Scientist: The target is a DUF1934 domain-containing protein from Bacillus: MPPRQTEQIPVTIQIKTVIQQGDDTETYRLTAFGQYQQTATAAYLRYEEVMDGDVGNVKTTIKVSETETLILRNGAVKMRMVLRPGIEVSGTYHSPHGIMETVITAQEIDHSFNGQTNEGIINLTYDLNVQGTLAGTYHLEIKFKEEQI

The starting binder is a nanobody, numbered sequentially along its chain: QVQLVESGGGSVQAGGSLRLSCAASGNTDYFLIMGWFRQGPGKEREGVASILTDDGRAYYTDSVKGRFTISQDNAKNTIYLQMNSLKPEDTAMYFCAGGEDFWGSILKVSNYEYWGRGTQVTVSS

Backbone model:
Amino acid sequence: MPPRQTEQIPVTIQIKTVIQQGDDTETYRLTAFGQYQQTATAAYLRYEEVMDGDVGNVKTTIKVSETETLILRNGAVKMRMVLRPGIEVSGTYHSPHGIMETVITAQEIDHSFNGQTNEGIINLTYDLNVQGTLAGTYHLEIKFKEEQI
Amino acid sequence: QVQLVESGGGSVQAGGSLRLSCAASGNTDYFLIMGWFRQGPGKEREGVASILTDDGRAYYTDSVKGRFTISQDNAKNTIYLQMNSLKPEDTAMYFCAGGEDFWGSILKVSNYEYWGRGTQVTVSS
Repeated sequence: MPPRQTEQIPVTIQIKTVIQQGDDTETYRLTAFGQYQQTATAAYLRYEEVMDGDVGNVKTTIKVSETETLILRNGAVKMRMVLRPGIEVSGTYHSPHGIMETVITAQEIDHSFNGQTNEGIINLTYDLNVQGTLAGTYHLEIKFKEEQI
Repeated sequence: QVQLVESGGGSVQAGGSLRLSCAASGNTDYFLIMGWFRQGPGKEREGVASILTDDGRAYYTDSVKGRFTISQDNAKNTIYLQMNSLKPEDTAMYFCAGGEDFWGSILKVSNYEYWGRGTQVTVSS
């Protein structure tokens, strides 16, 4: 069966982010609408979100490949985040409040997609360091399913 | 800083061939897409051929399919456009472009943030 490498599937996306910093744990949830696309080498999840406090819109692309996951955010903030399990990757975070140096170390990356139901999950666990200080350990659970509109 | 430099343009008779090259320098590791665009006299800039840099998948506008081939080198910082069976309507300034992400068609001008200065291609009857 030939792959549907360029077909974009409209999806509803539910994101649960758990952030651990020392003894503190914070949980955030987001529902978004976007597109899911598979190519020969990667899966792409794309969505747009409105940031709190009228900061503006941010477009997010998550590209999952066999060796790494790339997270691109562009709009009210700008970020390129590369996740390679066990490897520190340096980056920057551009926000209305300034530019910060980041170092990201991924612990776990999982992706699955059911082509019969057009549903999927991406799980990411990583440590984020900002300006040399551990900002937290992030666990993202990203569930998506085909939208019927 | 990112710099894109095109070469290989020139004049050729209809039916001939040209090969364009575009060398990208600076911090271009983050480009997800690169492509060739063209602009004829009095016309808007249009996509000709684009490539996904990670797997080499190419996309072409209908008028060049079967005649033009986009490719990239192993280091993924140089792209080429092989232009065969050239027609007078292919006459234009050809631009190399790069983008960090894309939404929708990778032939859309709005997906590209980085541009070269262009190289002229002239096809005579």

Colleague: All structures and binding effects here are computed; none are measured.

Scientist: The first trial changes binder Leu32 to Met, in CDR1. What happens?

Colleague: It gives a predicted gain and becomes the parent, the design that carries forward. Leucine rests against target Leu70, while methionine meets target Tyr44. Its longer, flexible side chain may fit better against that aromatic ring.

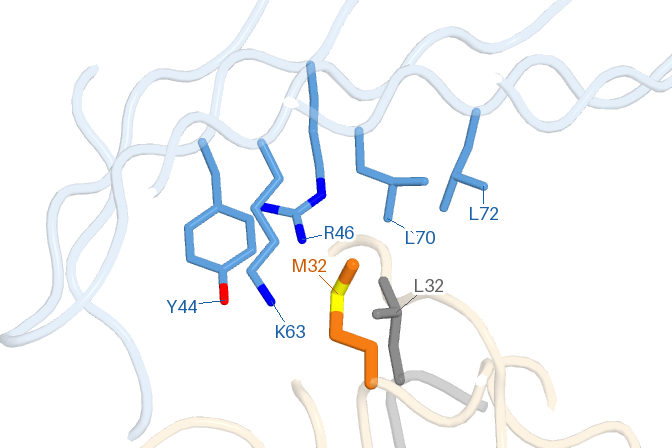
Binder Leu32 to Met, with the old side chain gray, the new one orange, and target residues including Tyr44 and Leu70 blue. Each close-up shows one of several predicted models, with close polar atoms joined by dashes; the text counts only contacts that most of the models share.

Scientist: What about Asp55 to Lys with Tyr59 to Thr, in the binder's CDR2?

Colleague: The pair ranks far worse than the parent. Asp55 and Tyr59 touch target Thr41 and Thr6 respectively, but the variant cannot be placed reliably. Either the charge reversal or the lost ring could be responsible.

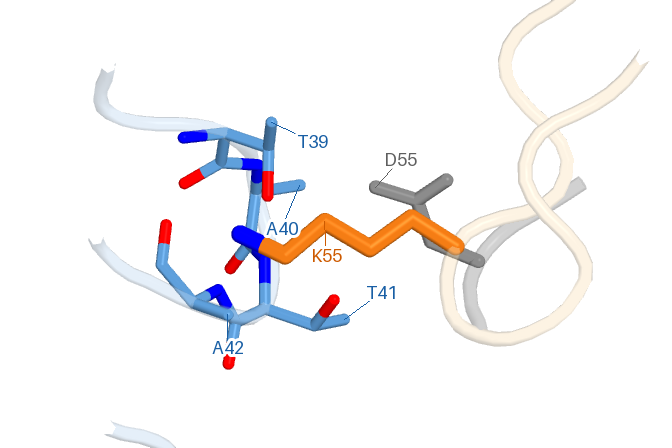
Binder Asp55 to Lys, overlaid on the parent's pose near target Thr39 and Thr41.

Scientist: And binder Tyr30 to His, in CDR1?

Colleague: Predicted affinity is about the same, so the parent stays. Both rings lie against target Arg80. Histidine adds a hydrogen bond to it and the binder shifts position, with no net benefit.

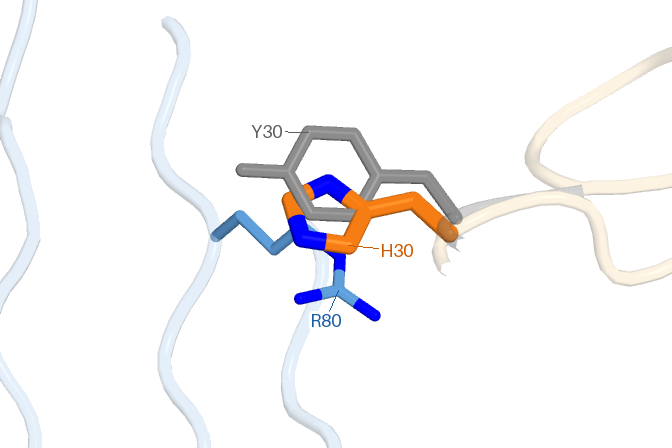
Binder Tyr30 to His beside target Arg80.

Scientist: How do Asp101 to Thr and Leu107 to Ile fare together, in the binder's CDR3?

Colleague: They bring a large predicted loss. Asp101 forms a salt bridge with target Arg46, hydrogen-bonds to target Thr61 and touches target Leu72, whereas Leu107 has no stable contact. The variant has no dependable binding arrangement. Losing the charge is a plausible cause, though this trial doesn't isolate it.

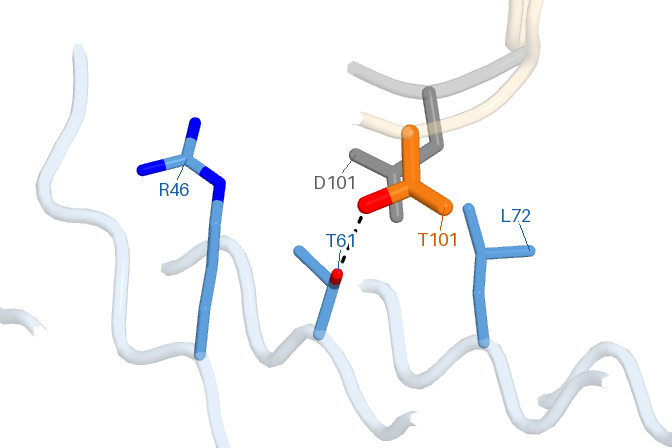
Binder Asp101 to Thr among target Arg46, Thr61 and Leu72.

Scientist: What of binder Tyr30 to Phe with Leu107 to Phe?

Colleague: The calculation strongly disfavors them. Position 30 still meets target Arg80, and 107 still has no steady partner. Elsewhere, binder Trp103 loses its hydrogen bond to target Thr61, while binder Met32 gains contact with target Lys63 and binder Asp54 hydrogen-bonds to target Tyr44. These mixed changes don't clearly explain the drop.

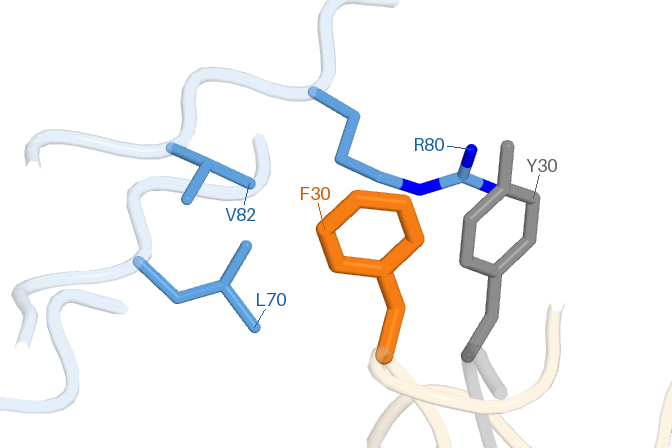
Binder Tyr30 to Phe near target Leu70, Arg80 and Val82.

Scientist: What does binder Phe102 to Ile do, in CDR3?

Colleague: It is expected to hurt badly. Phenylalanine lies along target Arg46 and makes a backbone hydrogen bond with it; with isoleucine, the binder's placement is uncertain. A branched aliphatic side chain probably cannot replace a flat ring against arginine.

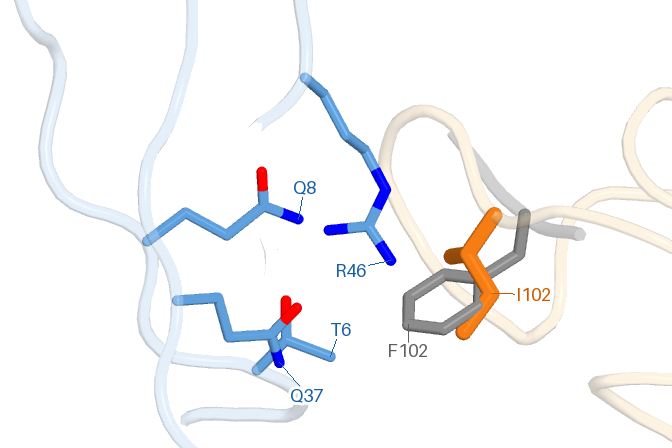
Binder Phe102 to Ile near target Gln37 and Arg46.

Scientist: And binder Tyr30 to Asp with Leu107 to Phe?

Colleague: Predicted affinity is much lower. The parent's Tyr30 touches target Arg80, but no trustworthy model shows what aspartate does there. Both trials containing Phe107 fall sharply, which casts suspicion on it without separating it from the edits at 30.

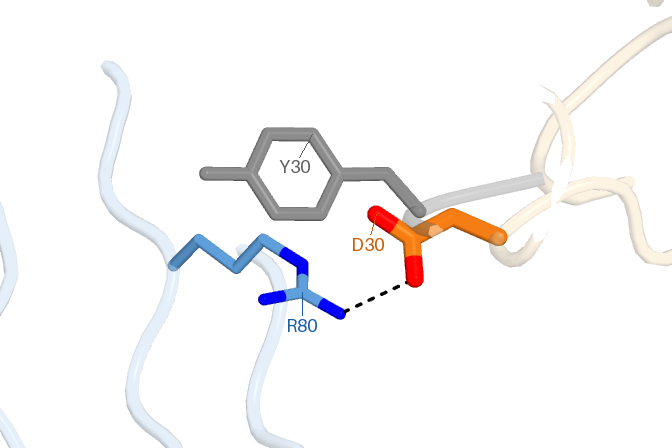
Binder Tyr30 to Asp beside target Arg80.

Scientist: How about binder Ser105 to Asp, in CDR3?

Colleague: That ranks far worse. Serine has no persistent target contact, yet the variant finds no convincing placement, so the contacts offer no explanation. The added charge might disturb the loop's shape.

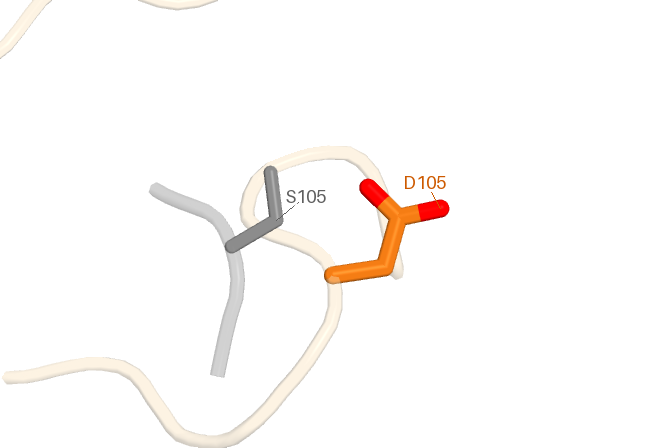
Binder Ser105 to Asp, with no target residue close enough to draw.

Scientist: What happens with binder Arg57 to Gln, in CDR2?

Colleague: Predicted affinity is higher, and this becomes the parent. Arginine has no steady partner in the previous parent, while glutamine hydrogen-bonds to the backbone of target Arg4. A neutral amide may sit more comfortably beside that positively charged loop residue.

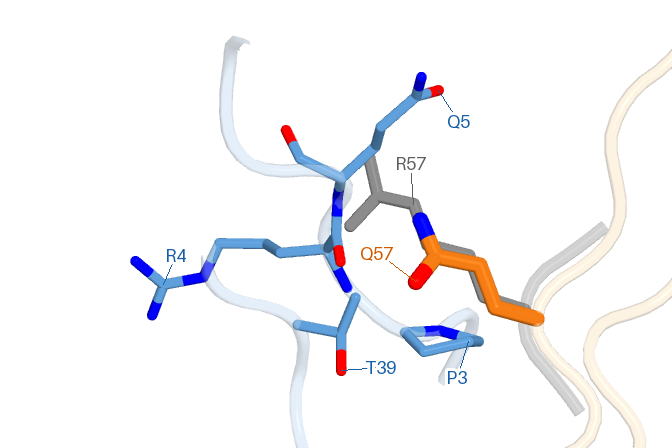
Binder Arg57 to Gln near target Arg4 and Gln5.

Scientist: And binder Asp55 to Leu?

Colleague: The predicted loss is large. Aspartate touches and hydrogen-bonds to target Thr41, and the leucine variant has no reliable pose. Leucine's side chain cannot make that bond, suggesting that this target loop prefers a small polar partner.

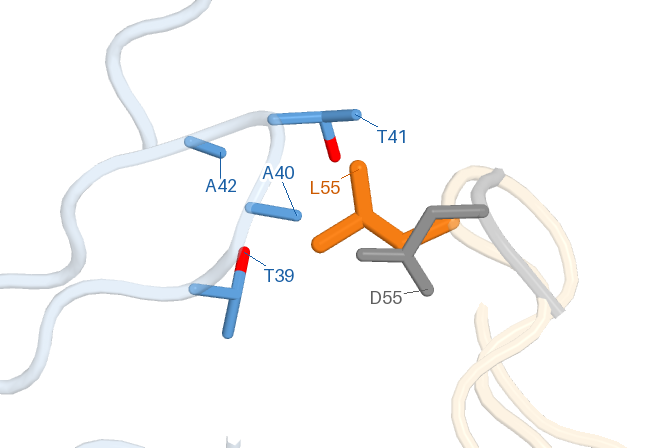
Binder Asp55 to Leu, overlaid on the parent's pose near target Thr41.

Scientist: What about binder Tyr30 to Glu with Phe102 to Trp?

Colleague: The pair ranks better, and both edits carry forward. Glu30 keeps the contact with target Arg80 and adds a salt bridge. Trp102 preserves the packing and backbone hydrogen bond with target Arg46, and its larger ring also reaches target Tyr44. Either or both could supply the gain.

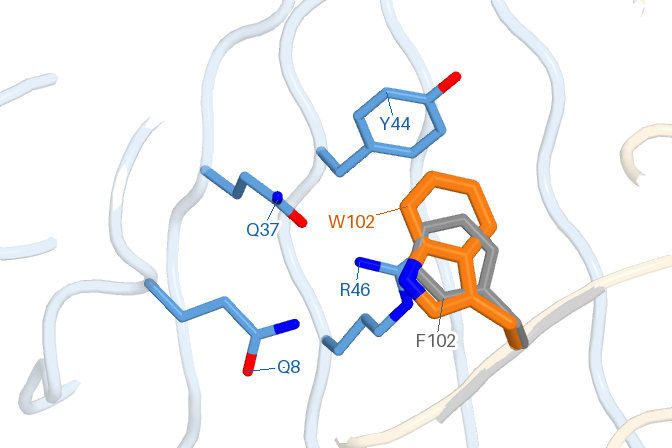
Binder Phe102 to Trp beside target Tyr44 and Arg46.

Scientist: How does binder Tyr59 to His with Asp101 to Ser compare?

Colleague: It is heavily disfavored against the parent. There, Tyr59 touches target Gln5 and Asp101 engages target Arg46, Thr61 and Leu72; the variant's contacts are uncertain. Serine, like threonine, cannot form the salt bridge, but again a second edit clouds the cause.

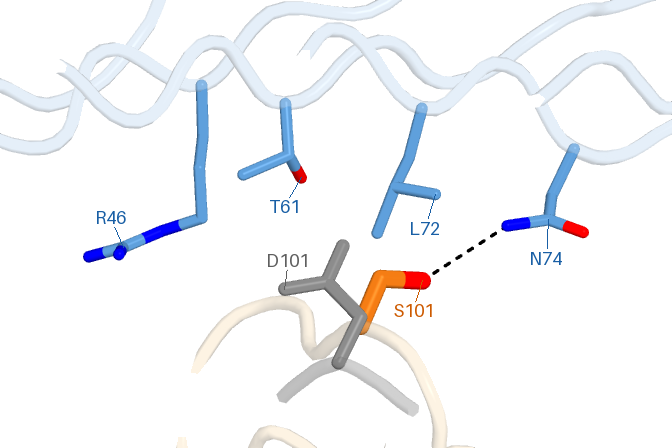
Binder Asp101 to Ser among target Arg46, Thr61 and Leu72.

Scientist: And binder Thr28 to Val in CDR1, with Lys108 to Ser in CDR3?

Colleague: The ranking hardly moves, and the parent stays. Neither position consistently touches the target before or after. Binder Gln57 loses its hydrogen bond to target Arg4, and binder Tyr59 moves from target Gln5 to Thr6, so these contacts seem adaptable.

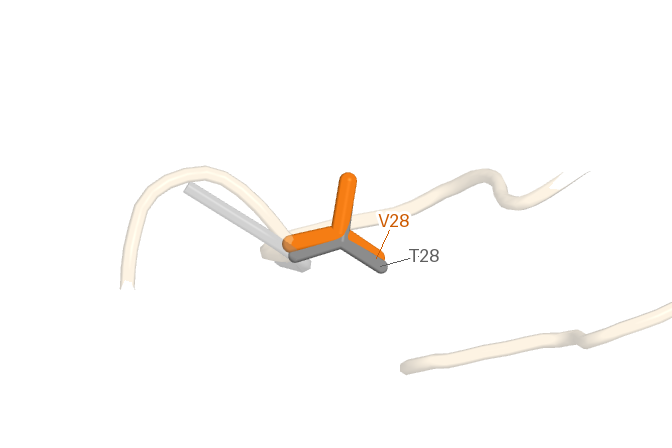
Binder Thr28 to Val, with no target residue near enough to show.

Scientist: What does binder Val109 to Glu do, in CDR3?

Colleague: Predicted affinity is essentially unchanged, so the edit isn't kept. Neither side chain has a lasting target contact, which may be why the new charge is tolerated.

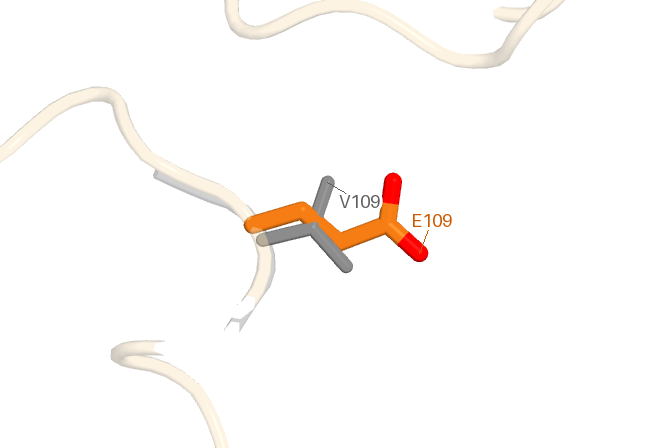
Binder Val109 to Glu, with no target residue within drawing range.

Scientist: What of binder Gln57 to Tyr, with Gly104 to Pro in CDR3?

Colleague: Together they are expected to hurt greatly. Gln57 hydrogen-bonds to target Arg4, and Gly104 makes a backbone hydrogen bond with target Gln8. The variant cannot be positioned with confidence. Tyrosine adds bulk, while proline stiffens the backbone and removes its amide hydrogen; either might disrupt the fit.

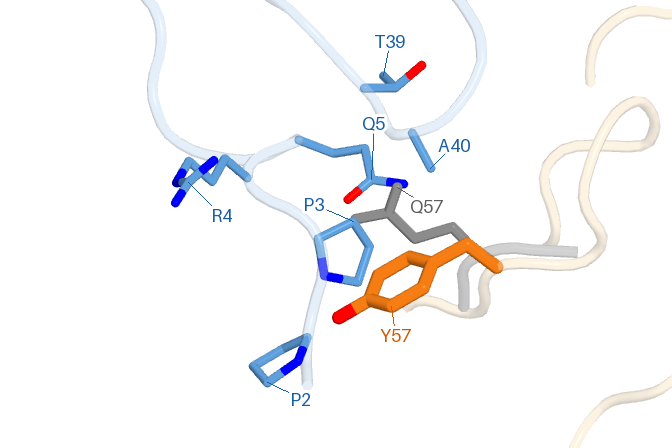
Binder Gln57 to Tyr near target Pro3, Arg4 and Gln5.

Scientist: How about Asp54 to Arg with Tyr59 to His, in the binder's CDR2?

Colleague: Predicted affinity falls steeply. The parent pairs Asp54 with target Lys63 in a salt bridge and rests Tyr59 on target Gln5, while the variant has no settled placement. Arginine could repel that lysine, although His59 also appears in another large loss.

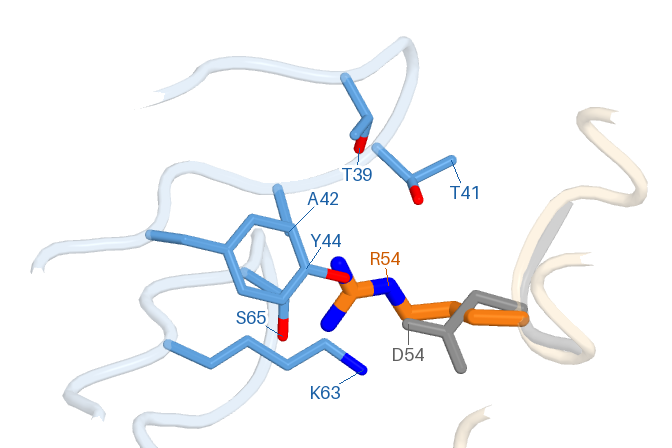
Binder Asp54 to Arg, overlaid on the parent's pose near target Tyr44 and Lys63.

Scientist: And binder Asp55 to Asn with Gly104 to Leu?

Colleague: They rank far worse. Asn55 retains the contact and hydrogen bond with target Thr41, and Leu104 retains the backbone bond with target Gln8, so the contacts don't account for it. Aspartate's charge or glycine's flexibility may matter.

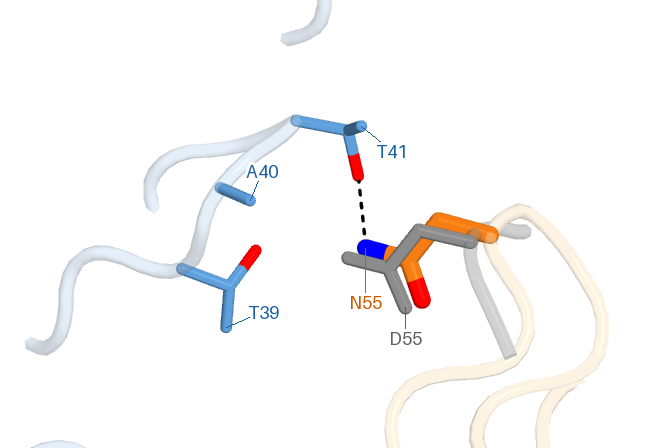
Binder Asp55 to Asn near target Thr39, Ala40 and Thr41.

Scientist: Which design ranks best overall?

Colleague: The binder carrying Leu32 to Met, Arg57 to Gln, Tyr30 to Glu and Phe102 to Trp ranks far better than the start, with a confidently predicted interface: QVQLVESGGGSVQAGGSLRLSCAASGNTDEFMIMGWFRQGPGKEREGVASILTDDGQAYYTDSVKGRFTISQDNAKNTIYLQMNSLKPEDTAMYFCAGGEDWWGSILKVSNYEYWGRGTQVTVSS

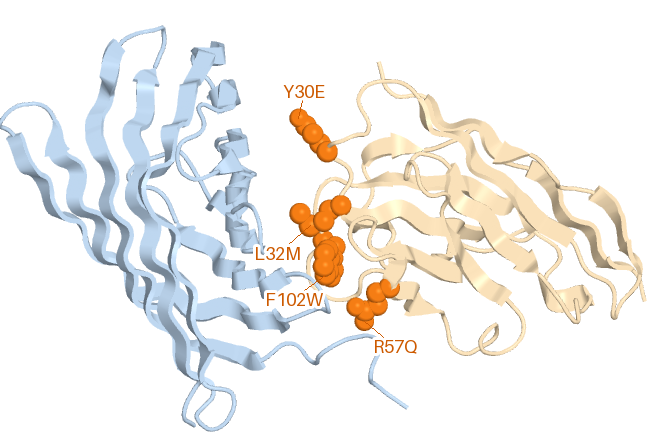
The final complex, with the target pale blue, the binder pale orange and the side chains that differ from the start as orange spheres.

Scientist: What does this target want from a binder?

Colleague: The predictions favor aromatic CDR3 side chains against the target's strands: binder Trp102 on target Tyr44 and Arg46, and binder Trp103 on target Arg46, Tyr47 and Lys59. A flexible methionine at binder position 32 also meets Tyr44.

They favor acidic partners for the target's positive charges, with binder Glu30, Asp54 and Asp101 facing target Arg80, Lys63 and Arg46 respectively. Along the target's loops, they favor hydrogen bonds from binder Asp55, Gln57 and the Gly104 backbone to target Thr41, Arg4 and Gln8.

Single edits argue against isoleucine at binder position 102, leucine at 55 and aspartate at 105. Paired edits suggest, less certainly, leaving binder Asp54, Tyr59, Asp101, Gly104 and Leu107 alone.